# Shaping an antibody against a crAss001_48 related protein

A glutamate sits on a helix of the target, a crAss001_48 related protein from Limosilactobacillus, where it meets an arginine, a tyrosine and a phenylalanine of the starting antibody Fv. All structures here are computed, and each effect on binding is judged from the modelled interface rather than measured.

Target sequence: MSNKELLDKIMVEKADLDSKLGRLEKFIRSSKFYDLLLQHRHVLLEQYKAMGSYSVALLERIILVRQEMGVFGNEDNRPSEYVSNTEEK

Starting design: VH: EVQLLESGGGLVQPGGSLRLSCAASGIILNEYYSMYWVRQAPGKGLEWIGSIRFFGGDFTYYADSAKGRFTISRDNSKNTLYLQMNSLRAEDTAVYYCARFYYVGKSGLDLWGQGTLVTVSS VL: DIQMTQSPSSLSASVGDRVTITCQASESVDNNYLAWYQQKPGKAPKLLIYRASTLYSGVPSRFSGSGSGTDFTLTISSLQPEDFATYYCQQQQDFLFLVVTFGGGTKVEIK

Predicted starting complex, target first:
Amino acid sequence: MSNKELLDKIMVEKADLDSKLGRLEKFIRSSKFYDLLLQHRHVLLEQYKAMGSYSVALLERIILVRQEMGVFGNEDNRPSEYVSNTEEK
Amino acid sequence: EVQLLESGGGLVQPGGSLRLSCAASGIILNEYYSMYWVRQAPGKGLEWIGSIRFFGGDFTYYADSAKGRFTISRDNSKNTLYLQMNSLRAEDTAVYYCARFYYVGKSGLDLWGQGTLVTVSS
Amino acid sequence: DIQMTQSPSSLSASVGDRVTITCQASESVDNNYLAWYQQKPGKAPKLLIYRASTLYSGVPSRFSGSGSGTDFTLTISSLQPEDFATYYCQQQQDFLFLVVTFGGGTKVEIK
């Protein structure tokens, strides 16, 4: 799989996950969320946090693949900023 | 070269409204970041006012002092964040900063504007 | 709501002194979202430390952060004249619920 094919797949996966994350947040913010029993609310918040962590991991993978390809764009922010913020560790 | 620039501050009477802008240059305000409004009253400490998360949708969060009065939004075509402030009070007098959080590396608020002064006085 | 209690509120020290500033959270916080800022008069804050102990790029190595849970420390190992500033700790609840609390600040004056 080329880096371009990998990048495209990760971006699609992240977009799908983020759509689900956004719908879940709308529900968590609604009064209907508080109609749930306490243990259901707790587990749903844990699911939400897990989905968020997954989304950030996919974002980090996108950055790494783009760096390996030497591809930097306005939508990816500037390369020096990424390197500075993440520190080459 | 990478900058956040706040504008729209000024003198306003109690009960009035004001819209602050935070224009980004050298970066694009997108899902890699979240954005923050932080204010500082004269001689006082930093106070978080509100935040916006871009990924998953534009989800906003507000301090109790701002809820119901302040609204955060953005205009992607202008690469600009806004703070709409309504029902202003004397205690809202402060320098208002915008700042960013970069999700990669969880970098804290690593980029700040220089601030814009809002004075709420009769 | 997490409260951040910062101590001391001010201090005076001589060039070369070791300076220690503490921040205590009302409940356990995630080290990944604990940061320290320096602010000089008339200027915006600057990030010094993020993830509790990671030095931001370009920050002198005399600055360090430590701690976990509820107790966090910023240390300046050998105070320099340019370190006259106010220092803030800051926590963020997490990366999804972007609720933030700053400490009250510590003003450092050079004798």

Antibody residues are marked VH or VL and numbered sequentially along each chain; unmarked residues belong to the target. The glutamate, E25, forms a salt bridge with VH R53. Nearby, VH and VL loops cover a largely nonpolar helical face that includes Y48, G52, V56 and L59. Each design is compared with the baseline, the best design so far.

## Design 1

What does K to R at position 106 of VH do?

Prediction: The mutation is predicted to be neutral. The lysine has no stable target contact, and the arginine, also positive, only grazes V56 and E60. The starting design remains the baseline.

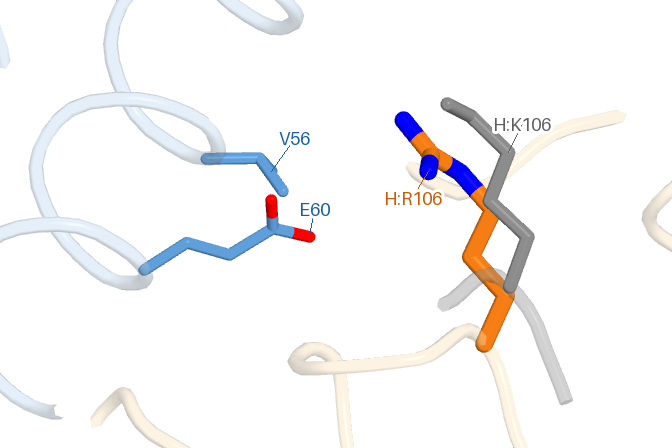
VH K to R at position 106 near V56 and E60, with the old side chain gray, the new one orange and target residues blue. In every panel, a dashed line is a polar contact in that particular model; the discussion ignores those that don't recur across predictions.

## Design 2

What if VH takes Y to E at position 32, G to A at 56 and Y to V at 103?

Prediction: Predicted affinity increases, and this becomes the baseline. VH E32 still lies against L59 and I63 but gives up the tyrosine's contacts with R66, E75 and D76. VH A56 rests on D18 and L21, where glycine offered little, while VH V103 only brushes V56. The antibody shifts, and VH E31 gains a salt bridge with K14. No single mutation can be credited.

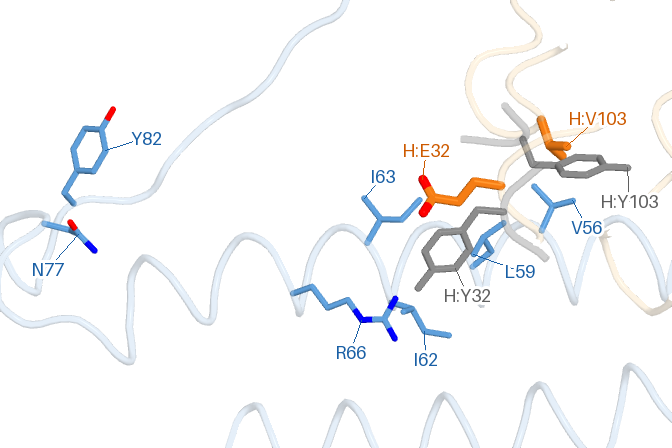
VH Y to E at position 32 and Y to V at 103, near V56, L59, I63 and R66.

## Design 3

How do R to N at position 53, A to S at 56 and V to D at 104, all in VH, fare?

Prediction: They are predicted to be strongly deleterious. No reliable binding arrangement emerges. Removing the charge that pairs with E25 may contribute, as may placing an aspartate where valine lay against L59 and the negative E60.

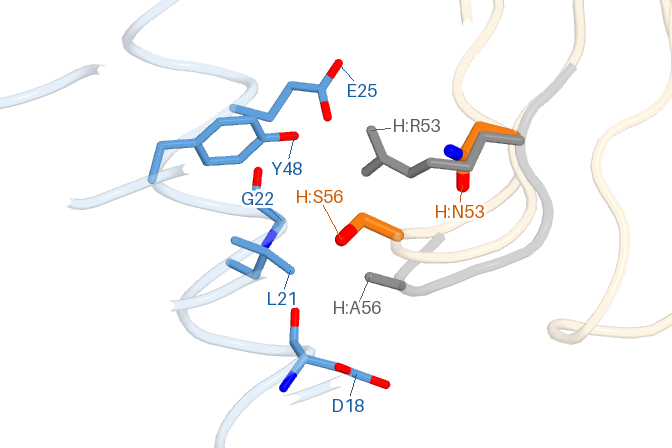
VH R to N at position 53 and A to S at 56, overlaid on the baseline pose near D18, L21, E25 and Y48.

## Design 4

What follows from VH F to P at position 55, VH V to I at 103 and VL F to V at 95?

Prediction: Predicted affinity is lower. Two aromatic rings that together covered G52, S55, V56 and L59 give way to smaller residues that hardly reach the target. VH I103 picks up L59, but the antibody moves and loses its K14 salt bridge. Poorer coverage of the helix is a plausible cause.

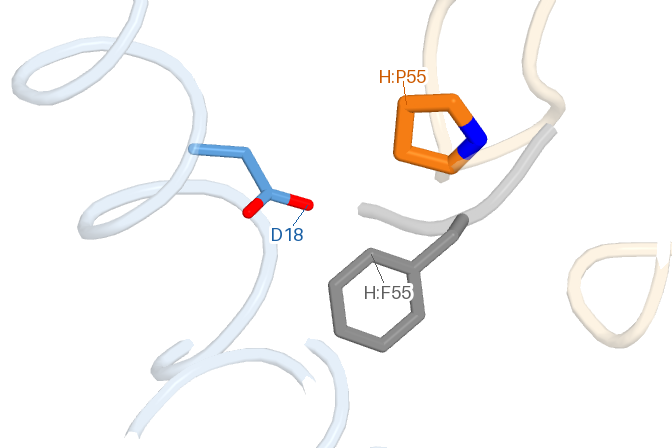
VH F to P at position 55 near D18, with the earlier antibody overlaid on the new pose.

## Design 5

What about R to D at position 53 of VH?

Prediction: Predicted affinity decreases sharply. Arginine pairs with E25 and hydrogen-bonds to Y48, whereas aspartate holds no lasting contact. The pose changes, and VH A56 leaves D18 and L21. A short acidic side chain probably both forfeits the salt bridge and repels E25.

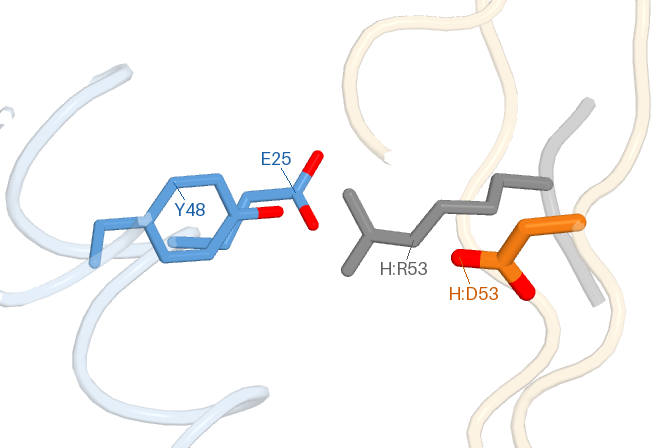
VH R to D at position 53, with E25 and Y48.

## Design 6

How does E to K at position 31 of VH play out?

Prediction: It is predicted to be harmful. The glutamate pairs with K14 and rests on L59, though it also sits near the like-charged D18. Lysine merely skims L59 and forms no bridge to D18, suggesting that K14 is the more useful partner here.

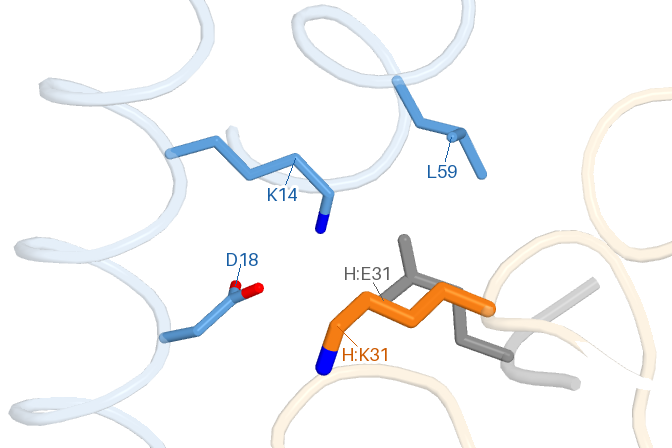
VH E to K at position 31, with K14, D18 and L59.

## Design 7

What comes of VH V to A at position 104, VH D to N at 110 and VL F to Y at 95?

Prediction: The combination is predicted to be deleterious. VL Y95 adds hydrogen bonds to S53, and VH N110 just reaches P79. However, VH A104 lacks valine's packing against L59 and E60, and the shifted antibody loses other packing at L59, I63 and R29. These losses may outweigh the new bonds.

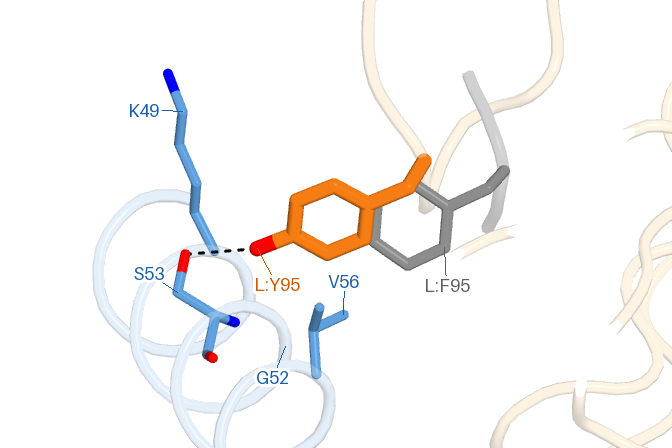
VL F to Y at position 95, with K49, G52, S53 and V56.

## Design 8

What is the effect of Y to T at position 102 of VH?

Prediction: Predicted affinity is far lower, and the antibody cannot be placed with confidence. The tyrosine only brushes I63, so its contacts do not explain this. Its ring may help shape the CDR-H3 loop.

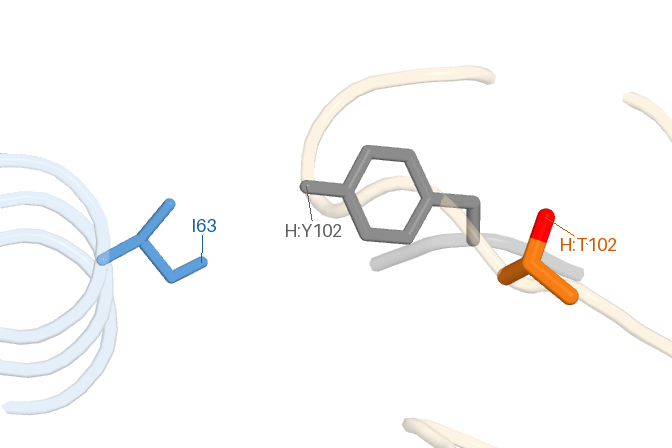
VH Y to T at position 102, overlaid on the baseline pose near I63.

## Design 9

What if VH carries R to I at position 53, F to Q at 55 and A to Y at 56?

Prediction: This set is predicted to be very harmful. VH Y56 keeps alanine's contacts with D18 and L21, but VH I53 engages neither E25 nor Y48, and the polar VH Q55 only skims the helix that phenylalanine covered. The K14 salt bridge also disappears as the pose moves. Losing both charge pairs is a likely contributor.

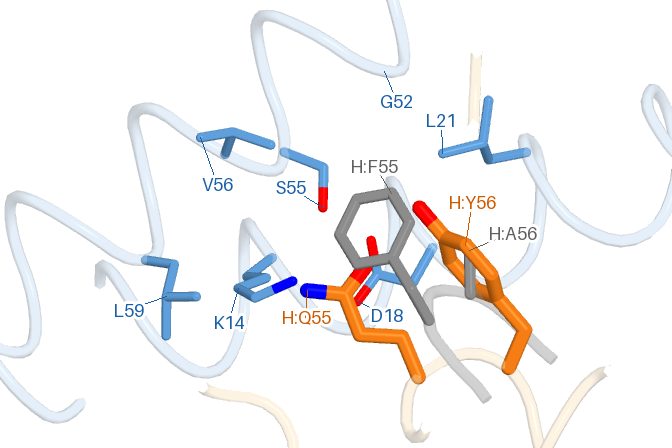
VH F to Q at position 55 and A to Y at 56, near K14, D18, L21, S55 and L59.

## Design 10

How does VH respond to R to Y at position 53, F to L at 59 and Y to F at 102?

Prediction: Predicted affinity decreases steeply, leaving no dependable complex to inspect. Tyrosine cannot supply arginine's charge to E25, which fits the other replacements of VH R53. The missing ring at VH position 59 or hydroxyl at VH position 102 could also matter.

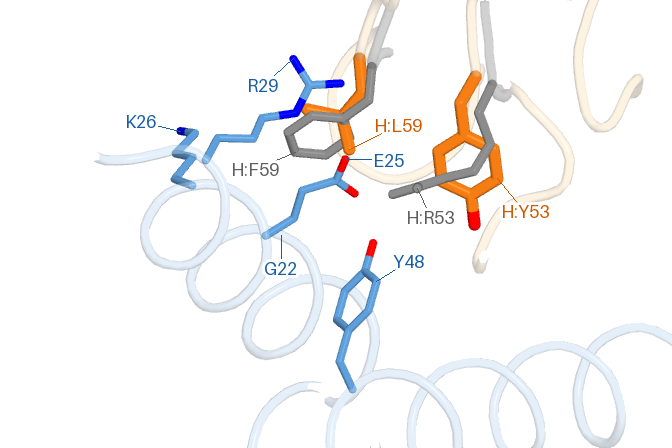
VH R to Y at position 53 and F to L at 59, overlaid on the baseline pose near G22, E25, K26 and Y48.

## Design 11

What do VH F to G at position 101, VL T to S at 54 and VL F to Y at 95 do together?

Prediction: They are predicted to be deleterious. VL Y95 again hydrogen-bonds to S53, while the other two positions have no stable target contact before or after. The antibody shifts, and VH Y61 loses its packing against R29. Glycine may loosen CDR-H3, but the contacts leave the cause open.

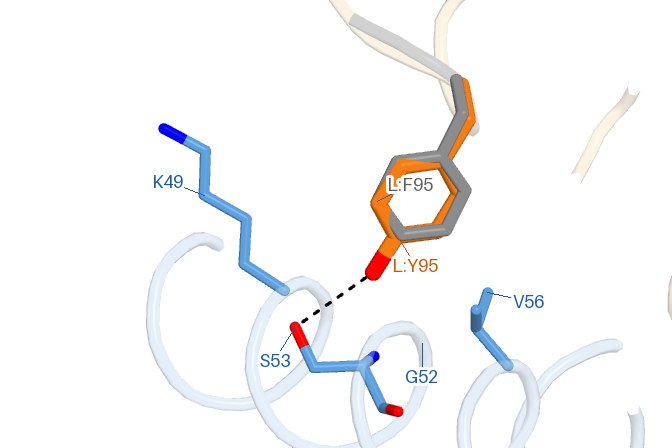
VL F to Y at position 95 near G52, S53 and V56, with the earlier antibody overlaid on the new pose.

## Design 12

What happens with VH E to K at position 31, VH A to N at 56 and VL R to K at 51?

Prediction: Predicted affinity is much lower, with no trustworthy pose. The charge reversal facing K14 is already unfavorable alone, and asparagine may fit poorly against D18 and L21. VL R51 has no lasting target contact, so any effect there may be indirect.

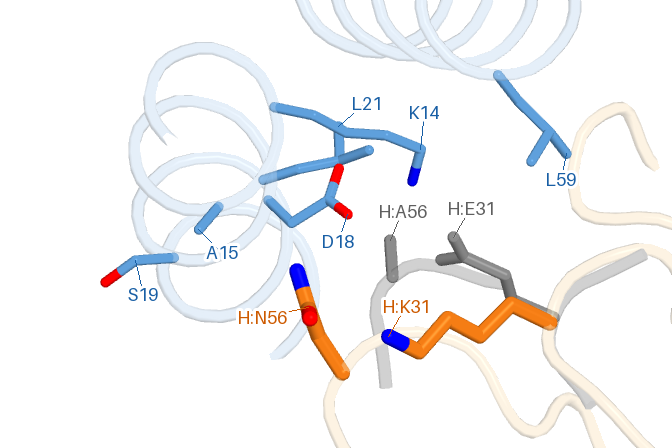
VH E to K at position 31 and A to N at 56, overlaid on the baseline pose near K14, D18, L21 and L59.

## Design 13

What does F to Y at position 59 of VH bring?

Prediction: It is predicted to be harmless but offers no gain, so the baseline stands. Phenylalanine lies across G22, E25 and K26, while tyrosine retains only E25. A ring against E25 may be enough here.

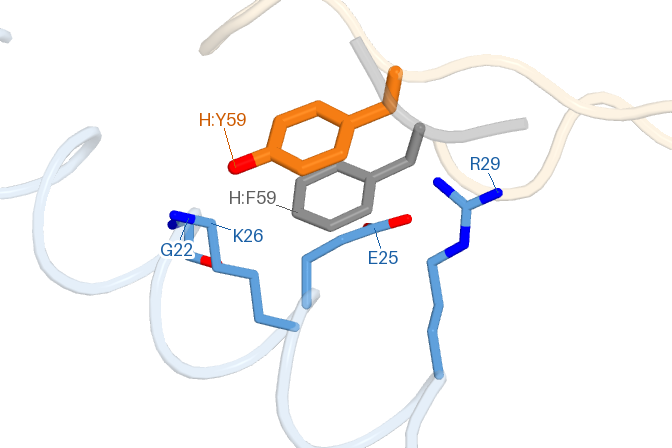
VH F to Y at position 59, with G22, E25, K26 and R29.

## Design 14

How does F to L at position 55 of VH fare?

Prediction: The mutation is predicted to be beneficial and joins the baseline. Phenylalanine presses against S55, V56 and L59, whereas leucine lightly touches these plus K14 and G52. Lighter contacts do not explain the gain, though a smaller, still hydrophobic side chain may sit more easily here.

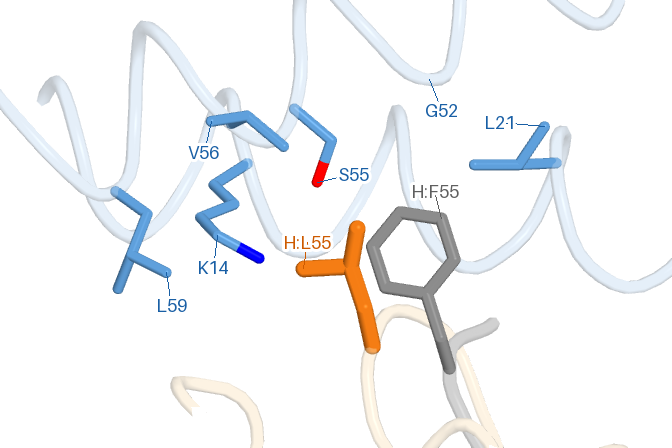
VH F to L at position 55, with K14, G52, S55, V56 and L59.

## Design 15

What about V to M at position 104 of VH?

Prediction: Predicted affinity is higher, making this the baseline. Valine contacts L59 and E60, while methionine lies against V56 and E60. VH L55 also settles onto V56, although some packing at L21, K26 and L59 is lost elsewhere. The long, flexible methionine may help enclose V56 in nonpolar groups.

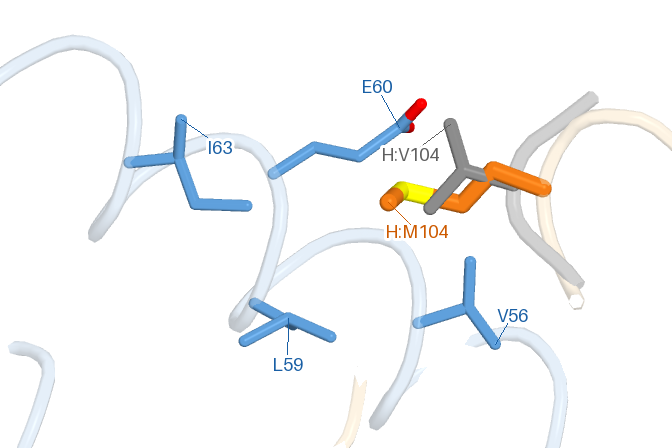
VH V to M at position 104, with V56, L59, E60 and I63.

## Design 16

What follows from Y to Q at position 56 of VL?

Prediction: Predicted affinity is about unchanged, and the baseline keeps its tyrosine. Both this position and VL S57 lose contact with E81, suggesting that their packing on this target loop adds little.

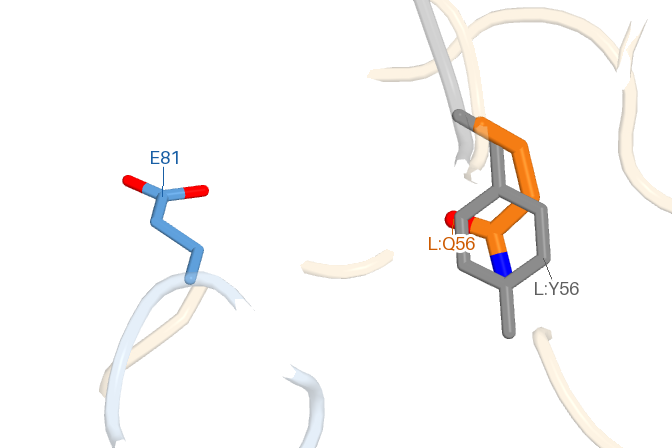
VL Y to Q at position 56, with E81.

## Which design comes out best?

Design 15 does, with predicted affinity far higher than at the start and a confidently modelled interface. Its mutations are all in VH: Y to E at position 32, F to L at 55, G to A at 56, Y to V at 103 and V to M at 104.

Final design: VH: EVQLLESGGGLVQPGGSLRLSCAASGIILNEEYSMYWVRQAPGKGLEWIGSIRFLAGDFTYYADSAKGRFTISRDNSKNTLYLQMNSLRAEDTAVYYCARFYVMGKSGLDLWGQGTLVTVSS VL: DIQMTQSPSSLSASVGDRVTITCQASESVDNNYLAWYQQKPGKAPKLLIYRASTLYSGVPSRFSGSGSGTDFTLTISSLQPEDFATYYCQQQQDFLFLVVTFGGGTKVEIK

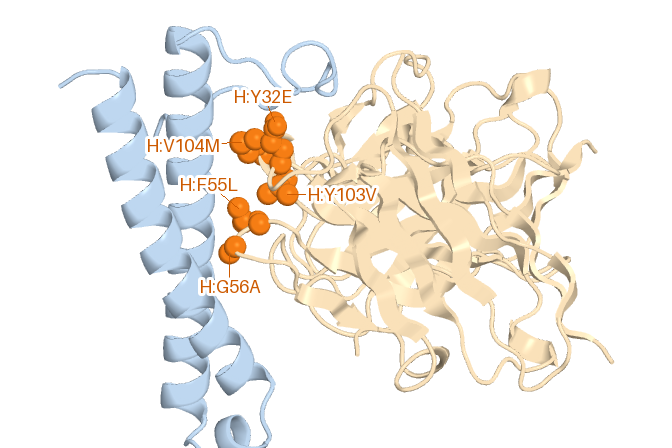
The whole final complex, with the target pale blue, the antibody pale orange and side chains that differ from the start as orange spheres.

## What does this target want from a binder?

The predictions favor matched charges beside a nonpolar center. Arginine at VH position 53 serves E25 and Y48, and glutamate at VH position 31 pairs with K14. Around V56 they favor flexible hydrophobic side chains, VH L55 and VH M104, alongside VL F95. Either phenylalanine or tyrosine suits VH position 59.

They also favor keeping VH Y102, which in the final model lies against R78, P79 and Y82. VH E32, now paired with R78, and the small VH A56 and VH V103 are supported only as a group.

The predictions argue against replacing VH R53, reversing the charge at VH position 31 or putting threonine at VH position 102. Less certainly, since other mutations accompany them, they disfavor proline or glutamine at VH position 55 and alanine or aspartate at VH position 104.